# Side-chain edits in a minibinder against nucleoside diphosphate kinase regulator

The target was the nucleoside diphosphate kinase regulator from Alphaproteobacteria.

Target sequence: MSTQTSTQPLPPIALRPDDRAKLEQIAQANFSRNPDTADYLAREIERARVLAPDEAGRDFVTMGSWVTFRDETTGRTRRVMLVYPEHADVSAGRISVLTPIGAALVGLSKGQSIAWTTPSGEERSLTILEVEADDAAAA

Starting minibinder sequence: MSKLEKKLLKRIEEIGEQAAGESPEVQLKAFKKLIKEFQKKGLKLSEKDIEFYFKKFKEALKRNQ

In silico complex, binder last:
Amino acid sequence: MSTQTSTQPLPPIALRPDDRAKLEQIAQANFSRNPDTADYLAREIERARVLAPDEAGRDFVTMGSWVTFRDETTGRTRRVMLVYPEHADVSAGRISVLTPIGAALVGLSKGQSIAWTTPSGEERSLTILEVEADDAAAA
Amino acid sequence: MSKLEKKLLKRIEEIGEQAAGESPEVQLKAFKKLIKEFQKKGLKLSEKDIEFYFKKFKEALKRNQ
Repeated sequence: MSTQTSTQPLPPIALRPDDRAKLEQIAQANFSRNPDTADYLAREIERARVLAPDEAGRDFVTMGSWVTFRDETTGRTRRVMLVYPEHADVSAGRISVLTPIGAALVGLSKGQSIAWTTPSGEERSLTILEVEADDAAAA
Repeated sequence: MSKLEKKLLKRIEEIGEQAAGESPEVQLKAFKKLIKEFQKKGLKLSEKDIEFYFKKFKEALKRNQ
């Protein structure tokens, strides 16, 4: 899976330390089963800035955040919660970080855009409109 | 096609987009929940009807994975 569809540089991303650690384990565990997404996620984890332990991550998509984004190909706005694979539940709006969209969302902040290519070769992109962390992040 | 059937097809496309890339178990759970939702709304579905909608769901998944 590729997140660079043309010439756009990758947006800067940030992760909480415990999210980064668990995401690394999940990417490593899934290289054989889901190689493209696991590889993409591993590369994003490597380049991410790690939030300080006392730093609020409210401006960044973290594991468990609700994220509102616009799919720029279709113009549709979607609201999802980014979760680890074992908590995925499409009907509840919870998408796994091991999906192409989930992996693309991780660590982004409001106003950032990122692009990827679908398995059929179609170029897609999204733009973050809102990030709603747990209790304190949106304040 | 009935009003409910048109709504179900629209929801299948949406759920297919949302479930693309999830595990087969998560995908199937989402499909079954959607079918159950529409049965509660009064849509009567035979086994062949459900097979038709599942085929549409798989097509939507494939377009988005």

All structures and binding effects described here were predicted by computation, and none was measured.

## Binder helix 3 and the middle of helix 1

K56E, in helix 3, was predicted to be tolerated, with essentially no change in binding. Neither lysine nor glutamate kept a lasting contact with the target, which probably explains why reversing the charge mattered so little. The starting sequence remained the working design.

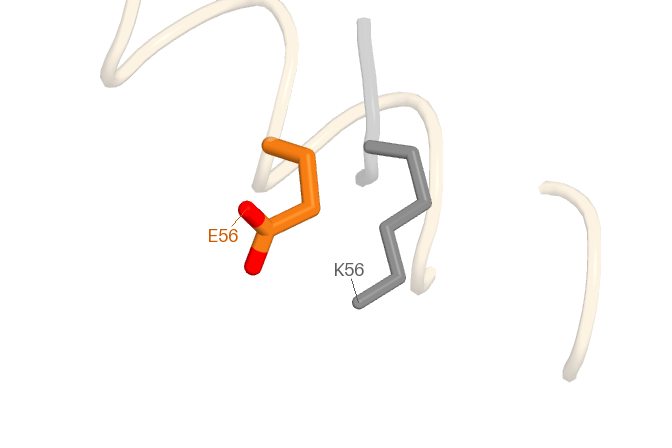
The K56E site, with no target residue near enough to draw; close-ups show the old side chain in gray, the new one in orange and any target residues in blue. Each close-up shows one of several predicted models, with close polar atoms joined by dashes; the discussion ignores those that don't recur across predictions.

Q18F, in helix 1, was predicted to strengthen binding. The glutamine had only grazed target Val90 and Ile95, whereas the phenylalanine packed against target Phe69, Arg78, Val80, Ile95 and Ile101. The ring probably helped by burying this largely nonpolar patch. Elsewhere, binder Lys29 gained a salt bridge to target Asp89, while binder Glu17 lost its bridge to target Arg76 and lay near the like charge of target Asp71. This variant became the working design.

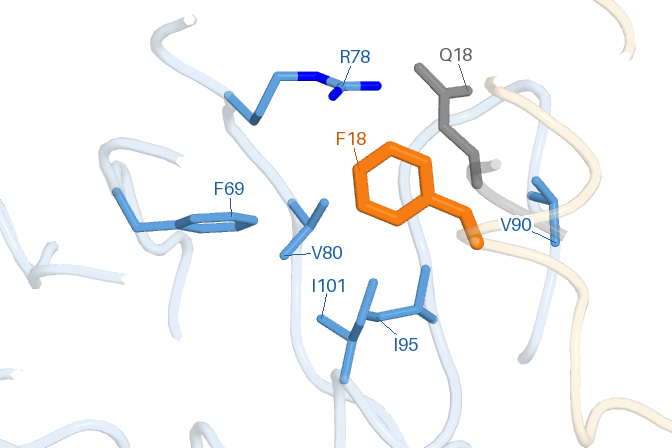
Q18F among target Phe69, Arg78, Val80, Val90, Ile95 and Ile101.

## The binder's first loop and helix 1

E22L, in the loop after helix 1, was predicted to be severely damaging. The glutamate had hydrogen-bonded to the backbone of target Ser96 and rested against Ser96 and Thr99. A leucine side chain cannot make that bond, so the edit may have removed a polar anchor. The variant could not be placed reliably on the target, leaving its contacts unknown, and Glu22 stayed in the binder.

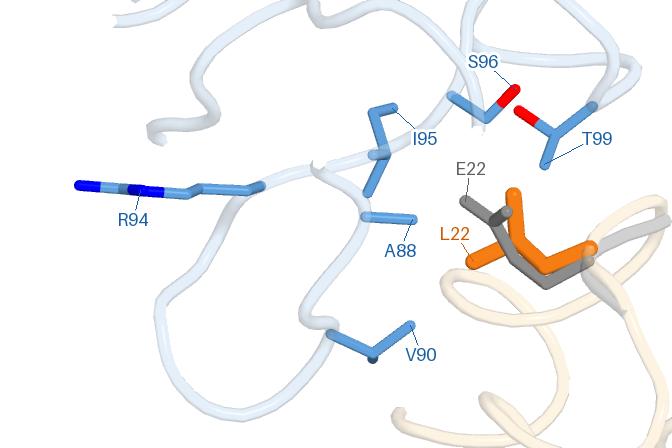
E22L overlaid on the working design's pose, with target Ala88, Val90, Arg94, Ile95, Ser96 and Thr99.

The calculation disfavored E14Q, in helix 1. The glutamate had made marginal contact with target Arg78, and the glutamine only brushed target Arg76 and Arg78. These faint contacts explained little, although removing a negative charge near arginines may have cost some electrostatic attraction. The edit was dropped.

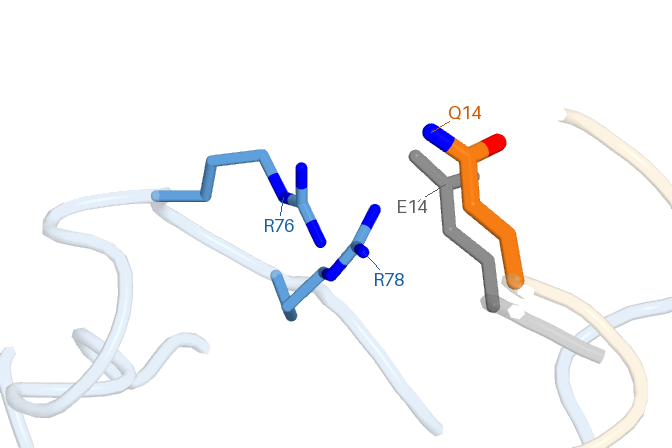
E14Q beside target Arg76 and Arg78.

F18R, also in helix 1, was predicted to weaken binding greatly. Of the ring's packing partners, the arginine kept only target Arg78, whose positive charge now lay close to its own. Lost nonpolar packing and charge repulsion probably both contributed, and the working design kept Phe18.

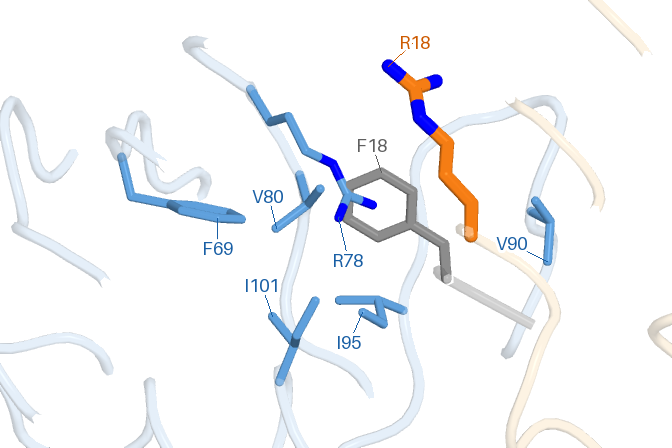
F18R with target Phe69, Arg78, Val80, Val90, Ile95 and Ile101.

## The binder's C-terminal end and helix 2

N64D, at the end of helix 3, was strongly disfavored by the calculation. The asparagine had lightly touched target Pro100 and Arg124, and the aspartate held no persistent contact. So small a contact loss did not account for so large an effect. Because the two side chains are similar in size, the added negative charge was a plausible cause. The edit was not retained.

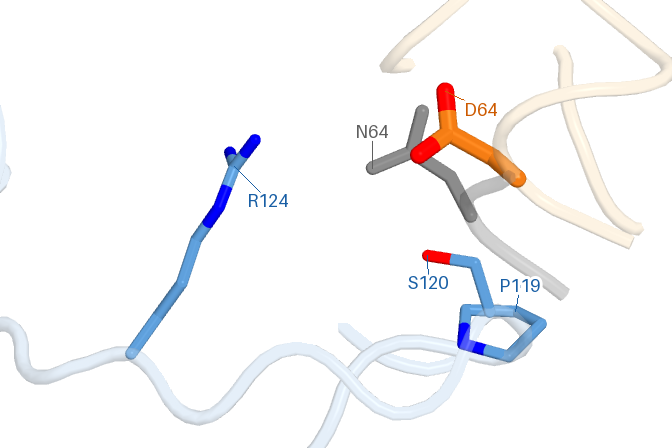
N64D near target Pro119, Ser120 and Arg124.

In helix 2, K29L was predicted to weaken binding. The lysine's salt bridge to target Asp89 disappeared, and the leucine found no stable partner. Packing of binder Ala30 on target Val90 and binder Lys33 on target Ser91 was also lost. New contacts, including a hydrogen bond from binder Arg11 to the backbone of target Ser91, apparently did not compensate. The working design was unchanged.

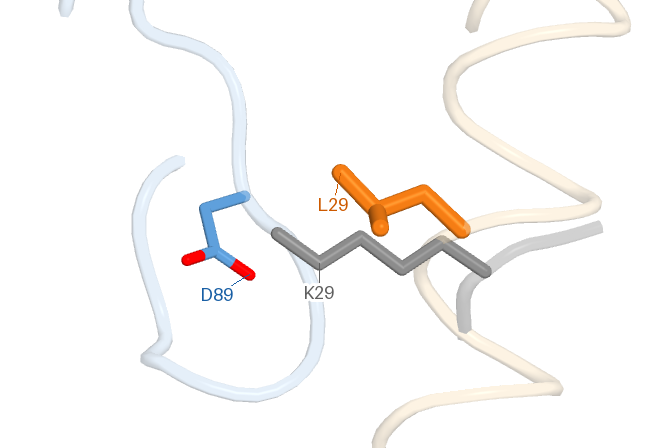
K29L opposite target Asp89.

## Binder helix 1 and the end of helix 3

E17W, in helix 1, was predicted to be advantageous. In the working design, the glutamate had formed a salt bridge with target Arg124 but also sat near the negative charge of target Asp71. The tryptophan packed against both residues and against target Phe69, Ile101 and Trp116. Its large, neutral ring probably relieved the repulsion while extending the nonpolar contact made by binder Phe18. Binder Glu14 also gained packing on target Arg78, and the backbone of binder Arg63 gained a hydrogen bond to target Ser120. The working design now carried Q18F+E17W.

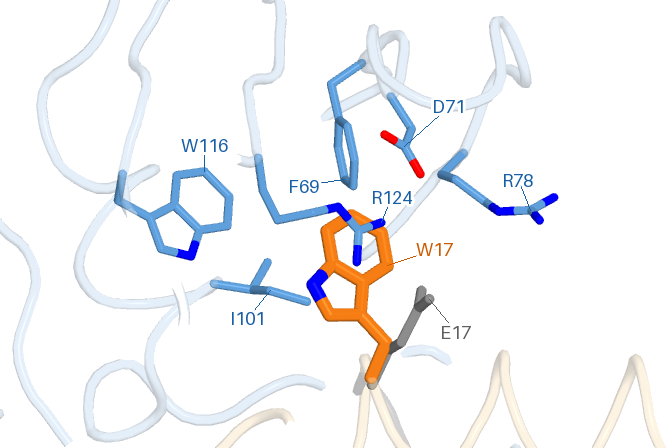
E17W among target Phe69, Asp71, Arg78, Ile101, Trp116 and Arg124.

N64D, repeated on this new background, was again predicted to be severely damaging. The asparagine had skimmed target Met1, Pro100, Thr118, Pro119 and Arg124, and the aspartate made similarly light contact with target Pro119, Ser120 and Arg124. Next to it, binder Arg63 lost its packing and a backbone hydrogen bond to target Ser120, while binder Trp17 lost its packing on target Asp71. The charge may have disturbed how the helix end sat against the target. The asparagine was kept.

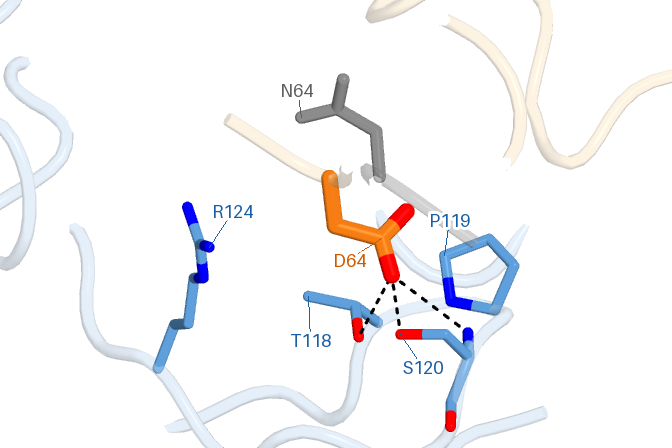
N64D with the earlier binder overlaid on the new pose, near target Thr118, Pro119, Ser120 and Arg124.

A19G, in helix 1, was disfavored by the calculation. The alanine had packed against target Val90, which the glycine scarcely reached. Losing the methyl group probably cost a small nonpolar contact, and glycine also tends to destabilize helices. Although binder Ile15 gained packing on the same valine, the variant was set aside.

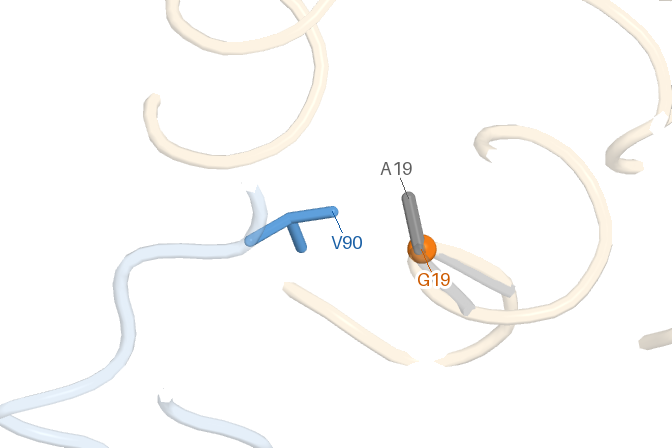
A19G beside target Val90.

Near the end of helix 3, R63I was predicted to weaken binding sharply. The arginine had packed against target Ser120 and hydrogen-bonded to it through its own backbone, including a backbone-to-backbone bond. The isoleucine maintained no target contact, and binder Trp17 no longer packed on target Asp71. Isoleucine has the same backbone groups, so its branched side chain may have acted indirectly by changing their position. The binder kept Arg63.

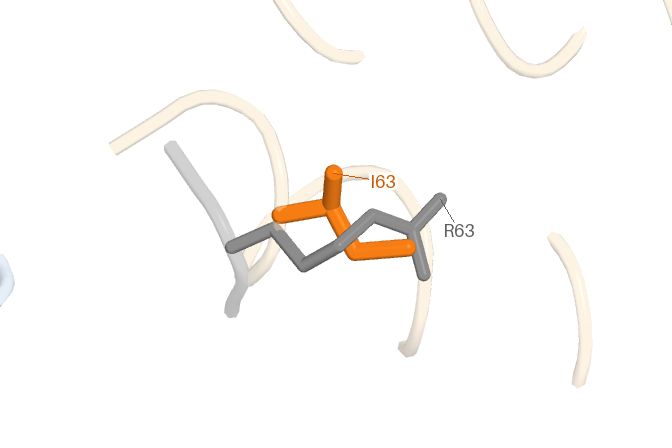
R63I with the earlier binder overlaid on the new pose and no target residue near enough to draw.

The calculation strongly disfavored N64E at the adjacent position. The glutamate replaced the asparagine's glancing contacts with a salt bridge to target Arg124. However, binder Arg63 lost a backbone hydrogen bond to target Ser120, and binder Ala19 lost its packing on target Val90. Together with both aspartate variants, this suggested that a negative charge suited the position poorly even when it found a partner. The edit was discarded.

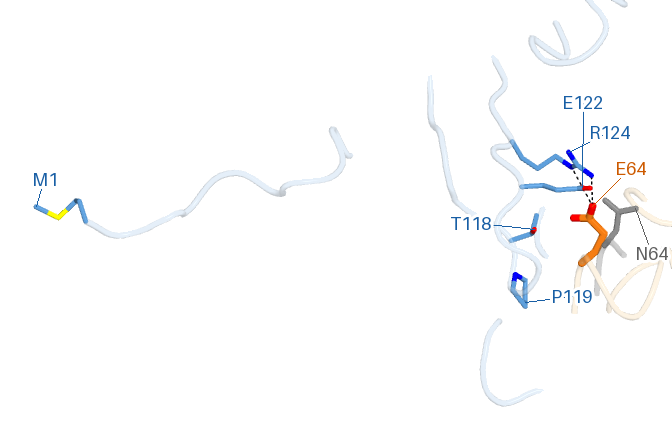
N64E with target Met1, Thr118, Pro119, Glu122 and Arg124.

## The target-facing sides of helices 1 and 2

V26L, in helix 2, was predicted to be highly damaging. Both side chains packed against target Ala88, but the surrounding contacts changed. Binder Lys29 lost its salt bridge to target Asp89, binder Trp17 lost its packing on target Arg124, and binder Lys10 approached the like charge of target Arg76. The longer leucine may have shifted the binder, at a cost that new contacts from binder Ile15 and Asn64 did not offset. The valine was retained.

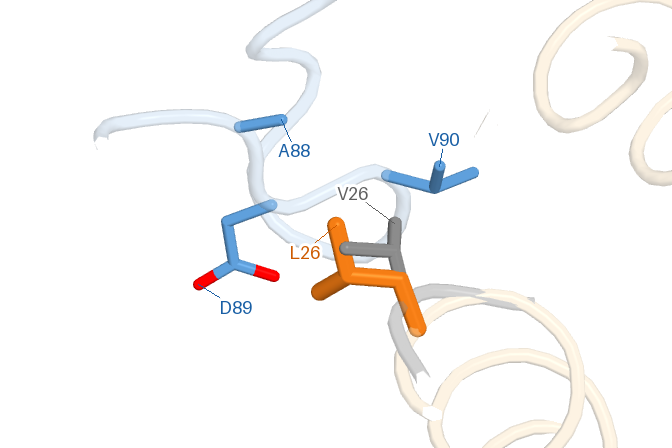
V26L beside target Ala88, Asp89 and Val90.

In helix 1, F18D was predicted to weaken binding greatly. The aspartate formed a salt bridge with target Arg78 and packed on target Val90 and Ile95, but lacked the ring's contacts with target Phe69, Val80 and Ile101. Binder Trp17 also lost its packing on target Phe69, as did binder Ala19 on target Val90. A charge pair appeared to be a poor substitute for covering the nonpolar patch, and the edit was not carried forward.

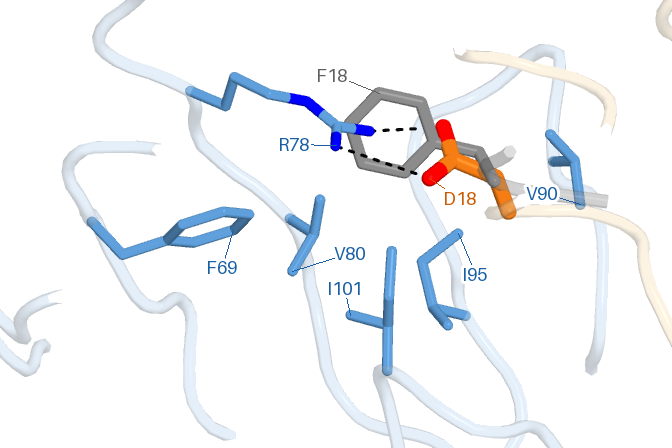
F18D with target Phe69, Arg78, Val80, Val90, Ile95 and Ile101.

F18Y, at the same position, was strongly disfavored by the calculation. Tyrosine adds only a hydroxyl group, yet it lost the packing on target Phe69, Val80 and Ile101 while keeping that on Arg78 and Ile95. Binder Glu14 and Arg63 also lost their packing on target Arg78 and Ser120, respectively. The hydroxyl may have been too polar or too bulky for the ring to settle as before. The phenylalanine remained.

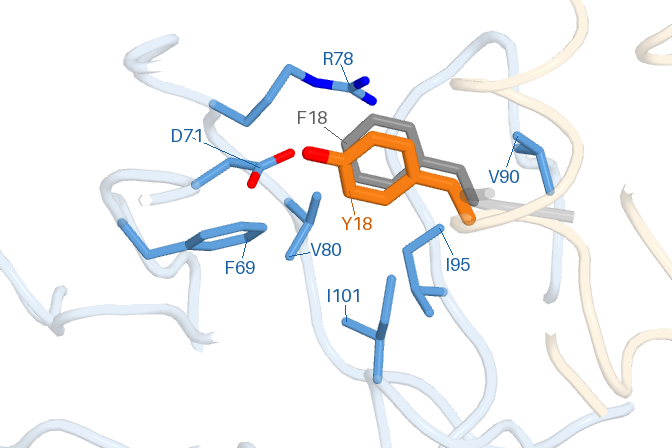
F18Y among target Phe69, Asp71, Arg78, Val80, Val90, Ile95 and Ile101.

K29F, in helix 2, was predicted to be severely damaging. The phenylalanine only grazed target Asp89, with which the lysine had formed a salt bridge. Packing of binder Glu14 on target Arg78 and binder Arg63 on target Ser120 was lost as well. As with leucine, a nonpolar side chain apparently could not replace the charge pair, and the lysine was kept.

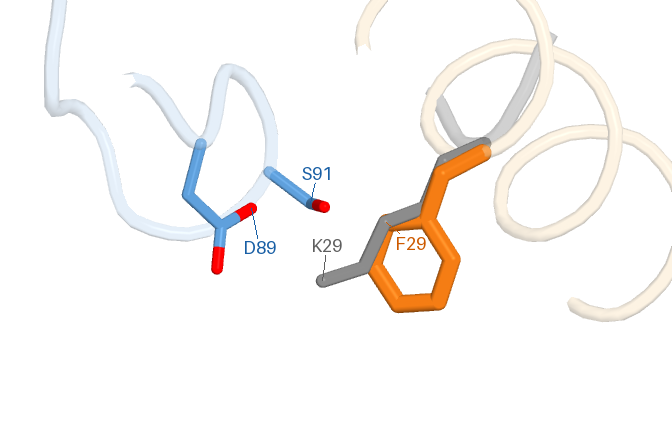
K29F near target Asp89 and Ser91.

## The complete interface

The best design carried Q18F+E17W. It was predicted to bind far more strongly than the starting design, and its interface was modelled with confidence.

Final minibinder sequence: MSKLEKKLLKRIEEIGWFAAGESPEVQLKAFKKLIKEFQKKGLKLSEKDIEFYFKKFKEALKRNQ

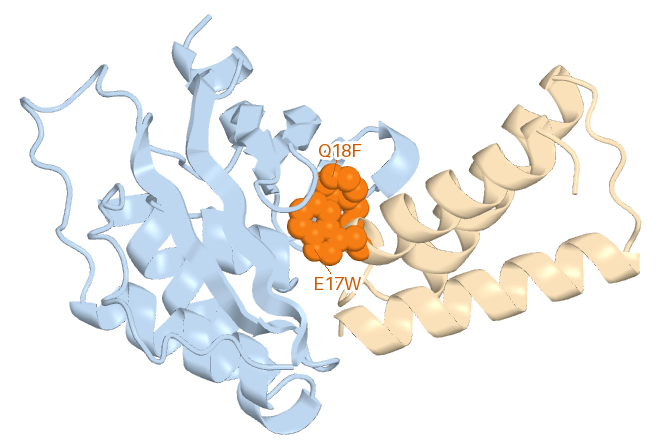
The final complex, with the target in pale blue, the binder in pale orange and the side chains changed by Q18F+E17W as orange spheres.

## What the target wants from a binder

The predictions favored adjacent aromatic residues on binder helix 1. Phenylalanine at position 18 covered target Phe69, Val80, Ile95 and Ile101, and tryptophan at 17 extended that coverage to target Trp116. Position 18 was selective, with phenylalanine preferred over glutamine, either charge and even tyrosine.

Around this core, the calculations favored specific polar partners: binder Glu22 for the backbone of target Ser96, binder Lys29 for target Asp89, and binder Glu14 for target Arg78, a salt bridge in the final model. Small nonpolar side chains were preferred at binder positions 19 and 26, with alanine against target Val90 and valine against target Ala88. At the end of binder helix 3, the favored arrangement was Arg63, its backbone bonded to target Ser120, followed by a neutral asparagine.

The predictions argued against swapping binder Glu22, Lys29 or Arg63 for nonpolar residues, neutralizing Glu14, shrinking Ala19, enlarging Val26, or placing an acidic residue at 18 or 64, even where it offered a new salt bridge.